A loop that sets a phenylalanine among polar and charged residues poses a mixed problem: a binder has to cover a greasy ring while compensating its neighbours for the water they lose. An antibody Fv faced such a site on a YokE-like PH domain-containing protein from Microbispora. All structures and outcomes here were computed, and none was measured.

Target sequence: MPLPSTVRERCRPFLDPDEVLHYLFPAYTQGANFIFAVTDRTITILHCGAFNRDRPKGVYARLPRATRIGPVNTNLDPVFRCNGMGYRVDDQYVSTILAADAEIAGAPVLPPDPEWET

Starting Fv: VH: QVQLVESGGGLVQPGGSLRLSCAASGLSIGDDSMNWVRQAPGKGLEWVSVINYEGYTNYADSVKGRFTISRHNSKNTLYLEMNSLRPEDTAVYYCAREAQSPDEPDFVWGQGTTVTVSS VL: DIQLTQSPSSLSASVGDRVTITCQASQDLLNDLNWYQQKPGKAPKLLIYDVSELSTGVPSRFSASGSGTDFTFTISSLQPEDIATYYCQHDGDLFDPTLTFGGGTKVEIK

Backbone model:
Amino acid sequence: MPLPSTVRERCRPFLDPDEVLHYLFPAYTQGANFIFAVTDRTITILHCGAFNRDRPKGVYARLPRATRIGPVNTNLDPVFRCNGMGYRVDDQYVSTILAADAEIAGAPVLPPDPEWET
Amino acid sequence: QVQLVESGGGLVQPGGSLRLSCAASGLSIGDDSMNWVRQAPGKGLEWVSVINYEGYTNYADSVKGRFTISRHNSKNTLYLEMNSLRPEDTAVYYCAREAQSPDEPDFVWGQGTTVTVSS
Amino acid sequence: DIQLTQSPSSLSASVGDRVTITCQASQDLLNDLNWYQQKPGKAPKLLIYDVSELSTGVPSRFSASGSGTDFTFTISSLQPEDIATYYCQHDGDLFDPTLTFGGGTKVEIK
């Protein structure tokens, strides 16, 4: 289920005011609920407690953006390990995790200026 | 008009059994976390049990192994099966719901049903 | 398990008085502490959530603050309708959820 825009607005106060939020997805472990906020600078893991997965209550962990979230194991329900913890995630967010990880990989991109390419 | 109505309380002897019901209207109990909370005469609130939106259950140590929380989604009703009742289980029993909401916590409480355990 | 210790267990004050109640937790609550009001014969009502946020419709004479393990609830000017028992409440350990209540503070008018 996609996260509503109101959930996004509830997450903003836990981030630096000038951070640019790129990805947001819920994750679950041991009956607890979390929201991963992937910004231009961090991966901020917010906890929602056990009873209301739509309302973040505080910062569980704040990781450097270069931290890899995946790989996601999809043999059964999708799971990944991050920051020493195993998480379950809904199928719809597997591609979100892959996209986030892809943004930290790869070689430098050359400038598109044609003068440099001749 | 969200409402929770408890029923099934009464007088029971020690060692006996009782099943409490909590009928919901204006909300779907399968979507939310549902709790039982009790209050002994003249005492404070004591949490008893929870069943969350995924079916995870938990119990206070004082009732583990004796009480079972469950729900029946098509009847929109929460249950508490109480076995091996003791005098210290005497209380008003409330059901309470926390909604899945990104806004402030949205709790609804019932009016309570009284359980008296005595010889 | 997390324990919440409220003080005092009861108090008596005059209309217009400032009333202060404390709640101490056995460990850091990560901003997950609420305050409830229960009037005689009624179900509990949420007043304050996430340490200091007023629930919708709650009068501004109610406030709360705190961090870590130490929390304070205040009624700036006690009114007759504020006769009730007040509870702090926490959702238990992150991985072992409960609805944990403090022992309560009964507030009466002199």
């Amino acid at each position: 289920m996609p996260l509503p825009s109101t959930v996004r607005e509830r997450c903003r106060p836990f981030l630096d005011p000038d951070e640019v939020l790129h990805y947001l997805f819920p994750a679950y472990t041991q009956g607890a609920n979390f929201i991963f906020a992937v910004t231009d600078r961090t991966i901020t893991i917010l906890h929602c407690g056990a009873f209301n997965r739509d309302r973040p209550k505080g910062v569980y962990a704040r990781l450097p953006r270069a931290t890899r979230i995946g790989p996601v194991n999809t043999n059964l329900d999708p799971v990944f390990r991050c920051n020493g913890m195993g998480y379950r995630v809904d199928d719809q967010y597997v591609s979100t995790i892959l996209a986030a990880d892809a943004e930290i990989a790869g070689a430098p991109v050359l400038p598109p200026d044609p003068e440099w390419e001749t | 008009q969200v409402q929770l109505v408890e029923s099934g309380g009464g007088l029971v002897q020690p060692g006996g059994s009782l099943r409490l019901s909590c009928a919901a209207s204006g909300l779907s109990i399968g979507d939310d976390s549902m709790n039982w909370v009790r209050q002994a005469p003249g005492k404070g609130l004591e949490w008893v049990s929870v069943i969350n939106y995924e079916g995870y259950t938990n119990y206070a140590d004082s009732v583990k192994g004796r009480f079972t929380i469950s729900r029946h989604n098509s009847k929109n009703t929460l249950y508490l099966e109480m076995n091996s009742l003791r005098p210290e289980d005497t209380a008003v029993y409330y059901c309470a719901r926390e909604a899945q909401s990104p806004d402030e916590p949205d709790f609804v409480w019932g009016q309570g049903t009284t359980v008296t355990v005595s010889s | 398990d997390i324990q919440l210790t409220q003080s005092p267990s009861s108090l008596s004050a005059s209309v217009g008085d400032r009333v202060t109640i404390t709640c101490q937790a056995s460990q850091d609550l990560l901003n997950d502490l609420n305050w409830y009001q229960q009037k005689p014969g009624k179900a509990p009502k949420l007043l304050i959530y996430d340490v200091s946020e007023l629930s919708t419709g709650v009068p501004s004479r109610f406030s709360a603050s705190g961090s870590g393990t130490d929390f304070t609830f205040t009624i700036s000017s006690l009114q007759p309708e504020d006769i009730a028992t007040y509870y702090c409440q926490h959702d238990g350990d992150l991985f072992d959820p409960t609805l944990t209540f403090g022992g309560g503070t009964k507030v009466e008018i002199k």

Numbering runs sequentially along each chain, not by an antibody scheme. In the starting model, heavy-chain S33 and V50 and light-chain D91, P97 and L99 surrounded target F51. CDR-H3 hydrogen-bonded along the same loop, while acidic residues of both chains paired with target R10, R55, K57 and R88. Each candidate was compared with the reference, the best design up to that point.

For predicted binding to the target, heavy-chain Y53R was inconsequential. This CDR-H2 tyrosine had hydrogen-bonded to target N33 and rested against target R53. Arginine kept the packing but lost the bond and brought like charges together. New contacts elsewhere, including heavy-chain N35 and E98 with target F51, may have compensated. The reference was unchanged.

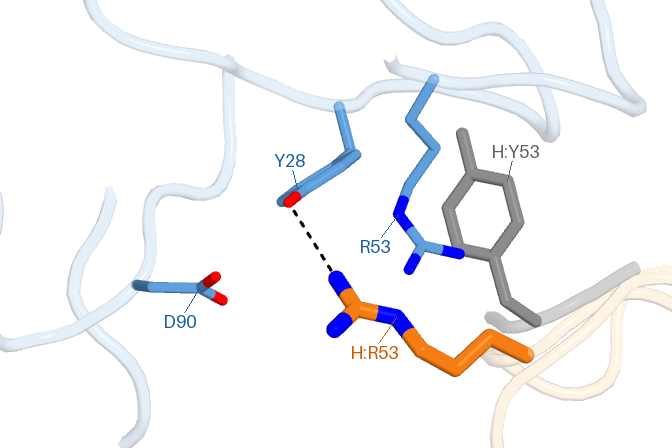
Heavy-chain Y53R, with the old side chain gray, the new one orange, and target Y28, R53 and D90 blue. Here and below, any dashes link polar atoms that lie close in one sampled model; the discussion ignores those that don't recur across predictions.

Applied to this binder, light-chain D93Y was predicted to be beneficial. The CDR-L3 aspartate had made no lasting contact, whereas tyrosine lay against target H47, suggesting that an aromatic face suited the histidine ring. Light-chain L94 and F95 gave up contacts with target H47 and A32, respectively. This candidate became the reference.

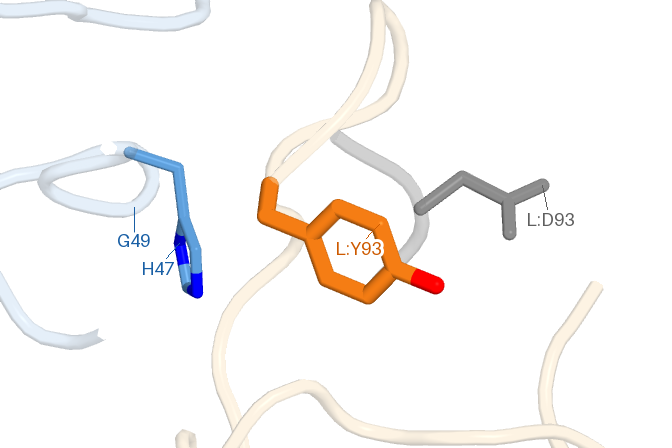
Light-chain D93Y beside target H47 and G49.

With heavy-chain P102N, modelled binding appeared greatly diminished. The CDR-H3 proline had nestled against target T6, V7 and D54. The candidate could not be placed reliably on the target, so its contacts were unknown, but asparagine lacks the compact ring that plausibly held this loop in shape.

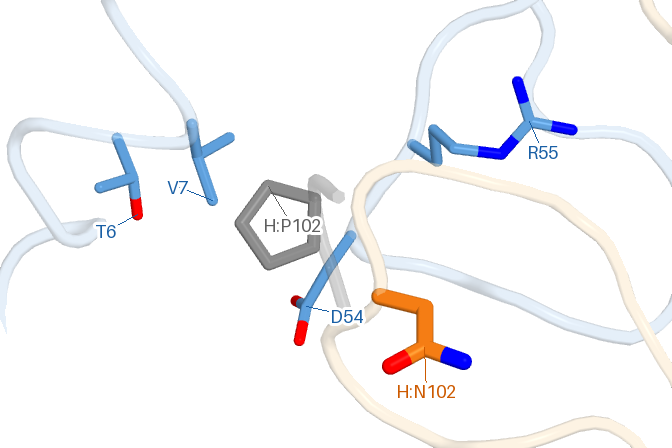
Heavy-chain P102N laid onto the reference pose, with target T6, V7, D54 and R55.

By the model's reckoning, heavy-chain Q100I made a far weaker binder than the reference. This CDR-H3 glutamine had hydrogen-bonded to the backbone of target F51 and R53. An isoleucine side chain cannot do so, a likely cause, although no dependable structure emerged to confirm it.

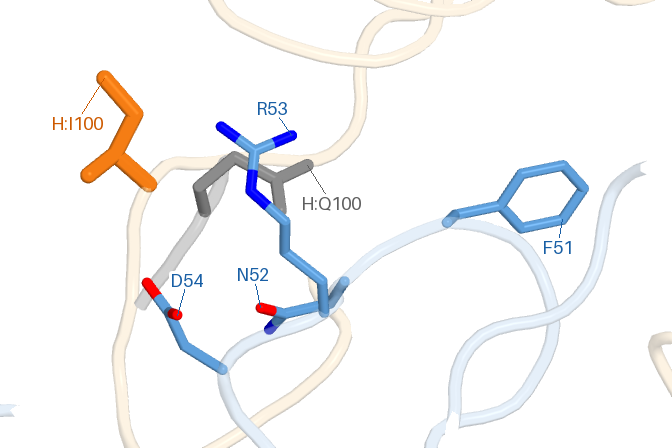
Heavy-chain Q100I laid onto the reference pose, with target F51 through D54.

Together, heavy-chain N52D, Q100N and F107W and light-chain Y93F helped predicted binding. In CDR-H2, position 52 went from grazing target G31 to hydrogen-bonding with target Y28. In CDR-H3, N100 kept the bond to the target R53 backbone and exchanged the one to F51 for one to D54, while W107 reached target F51, which phenylalanine had not steadily touched. Light-chain F93 covered target G49 as well as H47. No single replacement could be credited, and all four entered the reference.

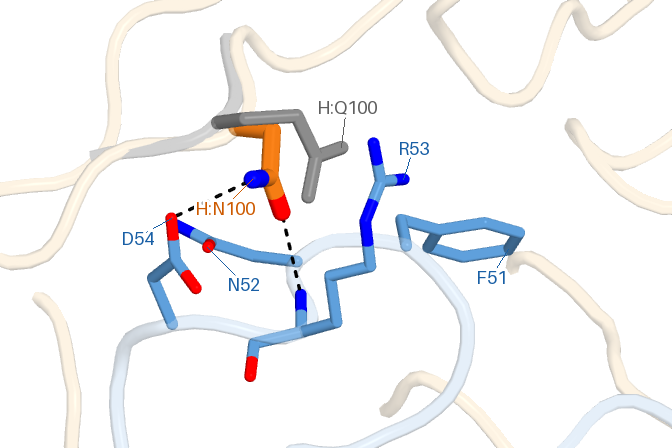
Heavy-chain Q100N alongside target F51, N52, R53 and D54.

In the heavy-chain E98Y candidate, predicted recognition of the target was poorer. Tyrosine preserved this CDR-H3 glutamate's hydrogen bond to target N52 and added packing against F51. However, heavy-chain A99 and S101 lost their backbone bonds to target N52, and heavy-chain P102 left target T6, as though the larger ring had displaced the loop.

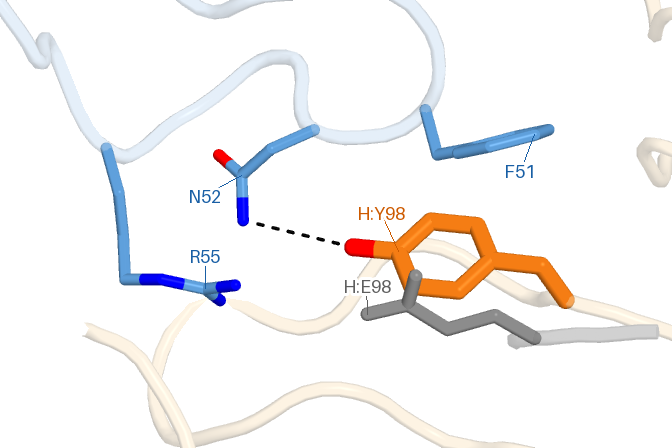
Heavy-chain E98Y near target F51, N52 and R55.

For computed binding, combining heavy-chain Y56S, N100H and P102L with light-chain D32Y was very harmful. The original heavy-chain residues had engaged target Q30 and G31, R53 and D54, and the helix bearing T6, while light-chain D32 had formed a salt bridge with target K57. With no trustworthy placement and several simultaneous changes, the blame could not be divided.

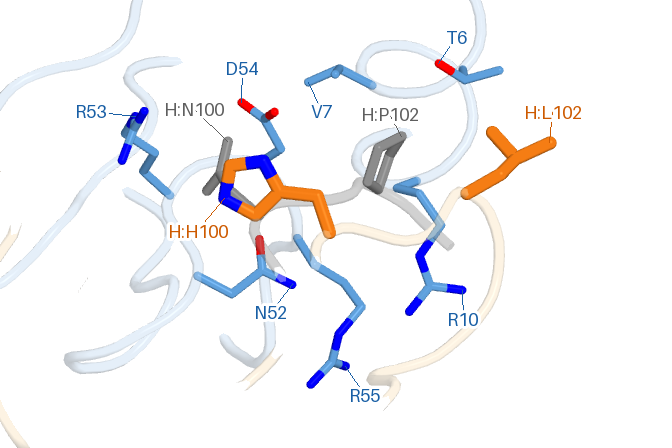
Heavy-chain P102L and N100H laid onto the reference pose, with target T6, V7, R10 and N52 through R55.

Light-chain L30S was predicted to be highly beneficial for binding. The CDR-L1 leucine had touched target H47 and bonded to it through the backbone, yet serine made no persistent contact. Elsewhere, light-chain D50 gained a salt bridge to target K57, heavy-chain D103 a backbone bond to target R55, and heavy-chain E54 packing against target R88, while some contacts with target N33 and D54 disappeared. The local contacts did not explain the gain; perhaps the smaller residue let the Fv settle differently. This candidate became the reference.

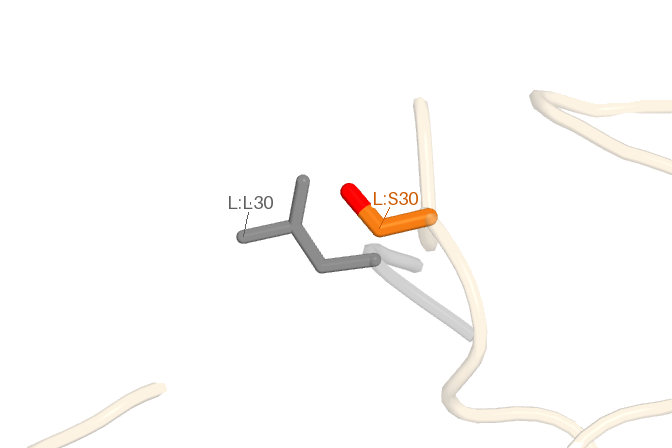
Light-chain L30S, with no target residue near enough to be drawn.

In the presence of heavy-chain E54L, modelled binding appeared sharply diminished. Leucine at this CDR-H2 position still lay against target Y28 and R88, but the salt bridge to R88 was gone. Since that packing survived, the negative charge was probably what mattered.

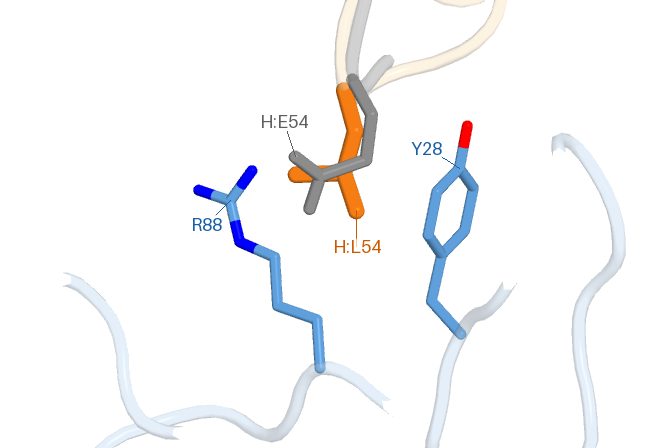
Heavy-chain E54L with target Y28 and R88.

Tried again on the newer reference, heavy-chain E98Y gave a much weaker binder by the model's reckoning. This time tyrosine touched target F51 and N52 without the hydrogen bond to N52, and heavy-chain N35 and W107 lost contact with target F51. Crowding again seemed plausible.

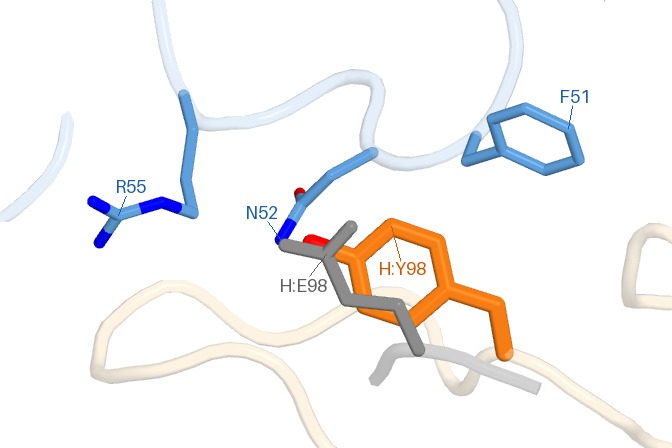
Heavy-chain E98Y beside target F51, N52 and R55.

Heavy-chain E98A severely hindered predicted binding. Alanine still met target F51 but neither touched nor bonded to target N52. Excess bulk therefore could not explain every loss here, and the position seemed to need glutamate's combination of reach, slimness and polarity.

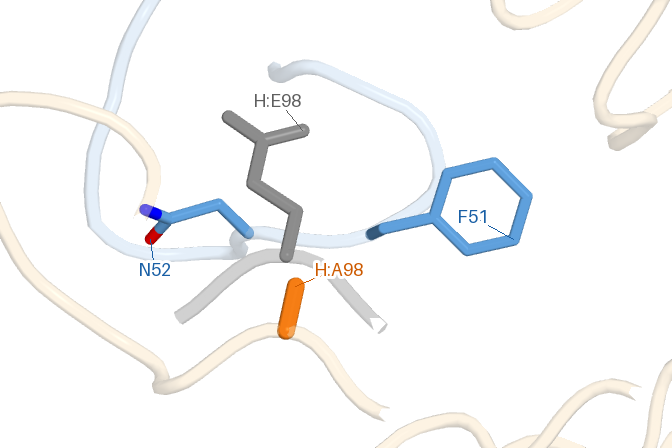
Heavy-chain E98A with target F51 and N52.

In the light-chain L99V candidate, computed recognition was far poorer. Valine in CDR-L3 contacted target F51 as leucine had, but heavy-chain W107 lost that ring and light-chain D50 lost its bridge to target K57. The shorter side chain may have loosened the pocket shared by the two chains.

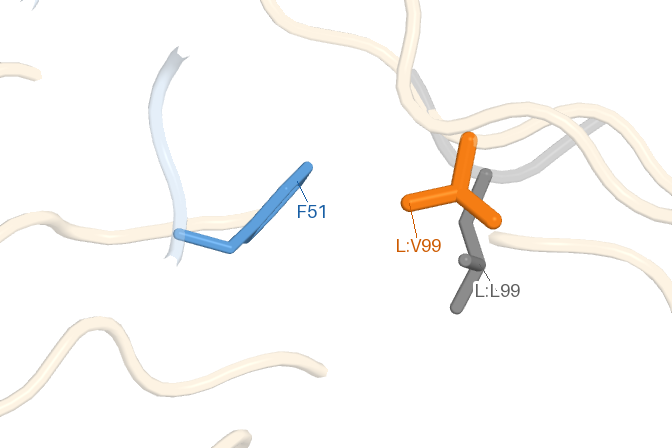
Light-chain L99V next to target F51.

For predicted binding, light-chain D50Y was very damaging. The CDR-L2 aspartate had formed salt bridges with target R55 and K57, whereas tyrosine merely leaned on K57. A neutral ring was apparently a poor substitute for a carboxylate at this basic patch.

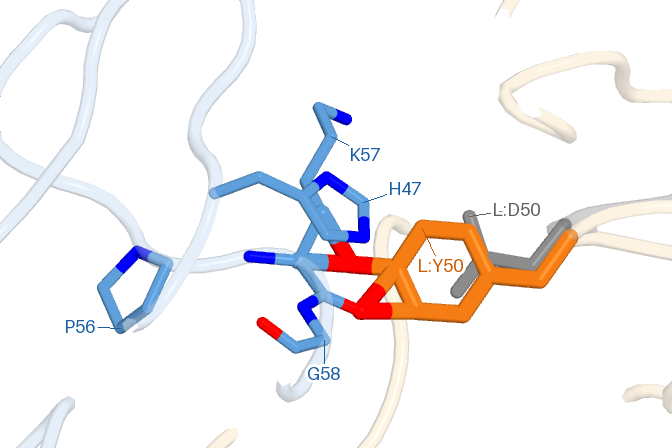
Light-chain D50Y with target H47, P56, K57 and G58.

Applied to the reference, heavy-chain P102M was predicted to be strongly detrimental. Proline had fitted against target T6, V7 and R10, with a backbone bond to R10; methionine only brushed that arginine. As both polar asparagine and nonpolar methionine had fared badly, proline's shape and backbone restraint probably counted for more than hydrophobicity.

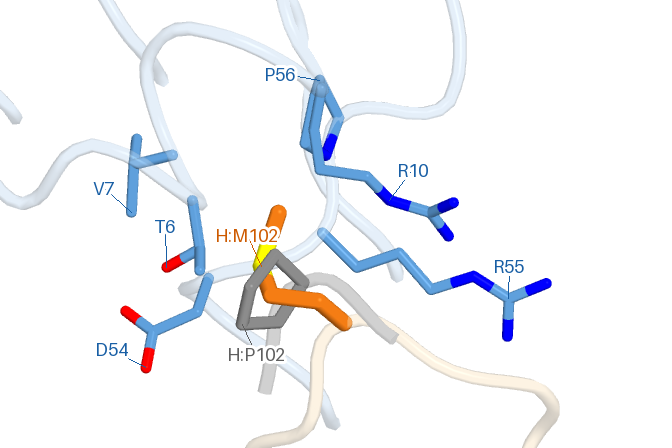
Heavy-chain P102M with target T6, V7, R10 and D54 through P56.

With heavy-chain V50I, E54R and D103N and light-chain D50G, modelled binding appeared much diminished. Heavy-chain I50 stayed against target F51, but heavy-chain R54 put positive charge beside target R88, and heavy-chain N103 lost the backbone bond to target R55. Light-chain G50 gave up the bridges to target R55 and K57. Lost charge pairing was a likely cause, consistent with the earlier single replacements, though none of these four was tested alone.

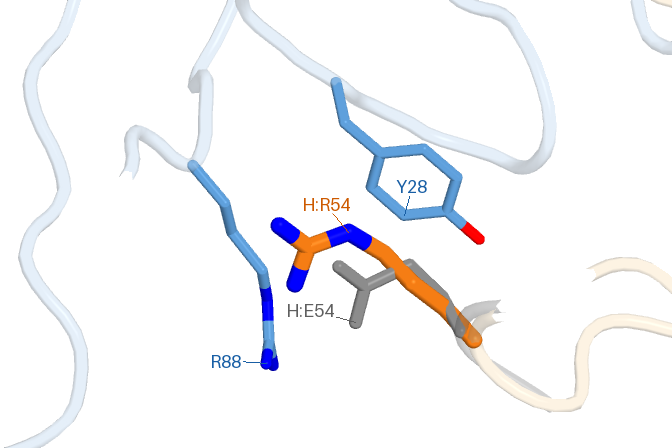
Heavy-chain E54R near target Y28 and R88.

By the model's reckoning, the heavy-chain Y56P candidate bound far more weakly than the reference. The CDR-H2 tyrosine had covered target Q30 and G31, while proline only skimmed target Y28, against which heavy-chain D52 no longer packed. Both the missing aromatic surface and an altered loop backbone may have contributed.

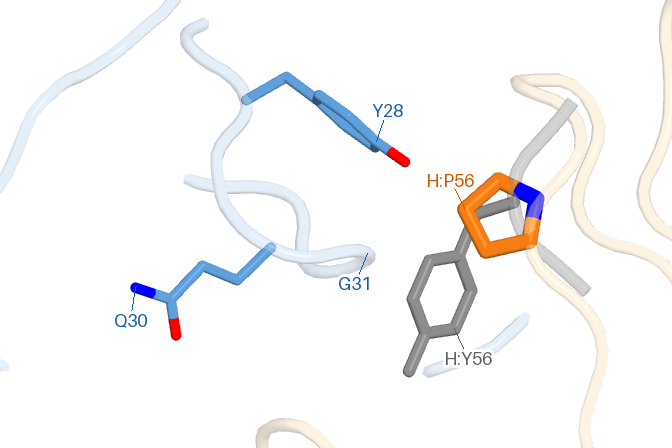
Heavy-chain Y56P with target Y28, Q30 and G31.

The best design overall carried heavy-chain N52D, Q100N and F107W and light-chain L30S and D93F, the latter by way of tyrosine. Its interface was modelled with confidence, and its predicted binding was far better than that of the starting Fv.

Final Fv: VH: QVQLVESGGGLVQPGGSLRLSCAASGLSIGDDSMNWVRQAPGKGLEWVSVIDYEGYTNYADSVKGRFTISRHNSKNTLYLEMNSLRPEDTAVYYCAREANSPDEPDWVWGQGTTVTVSS VL: DIQLTQSPSSLSASVGDRVTITCQASQDLSNDLNWYQQKPGKAPKLLIYDVSELSTGVPSRFSASGSGTDFTFTISSLQPEDIATYYCQHDGFLFDPTLTFGGGTKVEIK

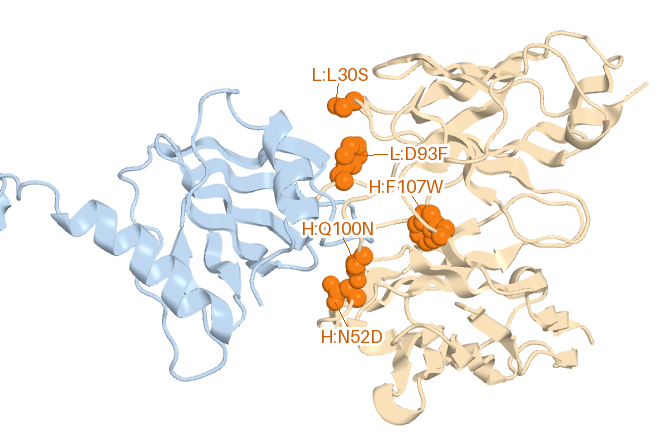
The final complex, with the target pale blue, the binder pale orange and side chains that differ from the start as orange spheres.

Taken together, the predictions favored a close-fitting pocket around target F51, with leucine at light-chain 99 alongside heavy-chain V50 and W107. Along the adjoining target N52 and R53, they favored glutamate at heavy-chain 98 and an amide side chain at heavy-chain 100. Proline at heavy-chain 102 suited the target helix, and tyrosine at heavy-chain 56 suited target Q30 and G31. Acidic residues were preferred at heavy-chain 54, facing target R88, and light-chain 50, facing target R55 and K57. A small serine at light-chain 30 and an aromatic residue at light-chain 93 were also favored, although neither held a steady target contact in the final model. The changes to avoid were neutralizing or reversing those acids, shortening the pocket leucine, exchanging the polar CDR-H3 contacts for nonpolar or aromatic ones, removing that loop's proline, and introducing one at heavy-chain 56.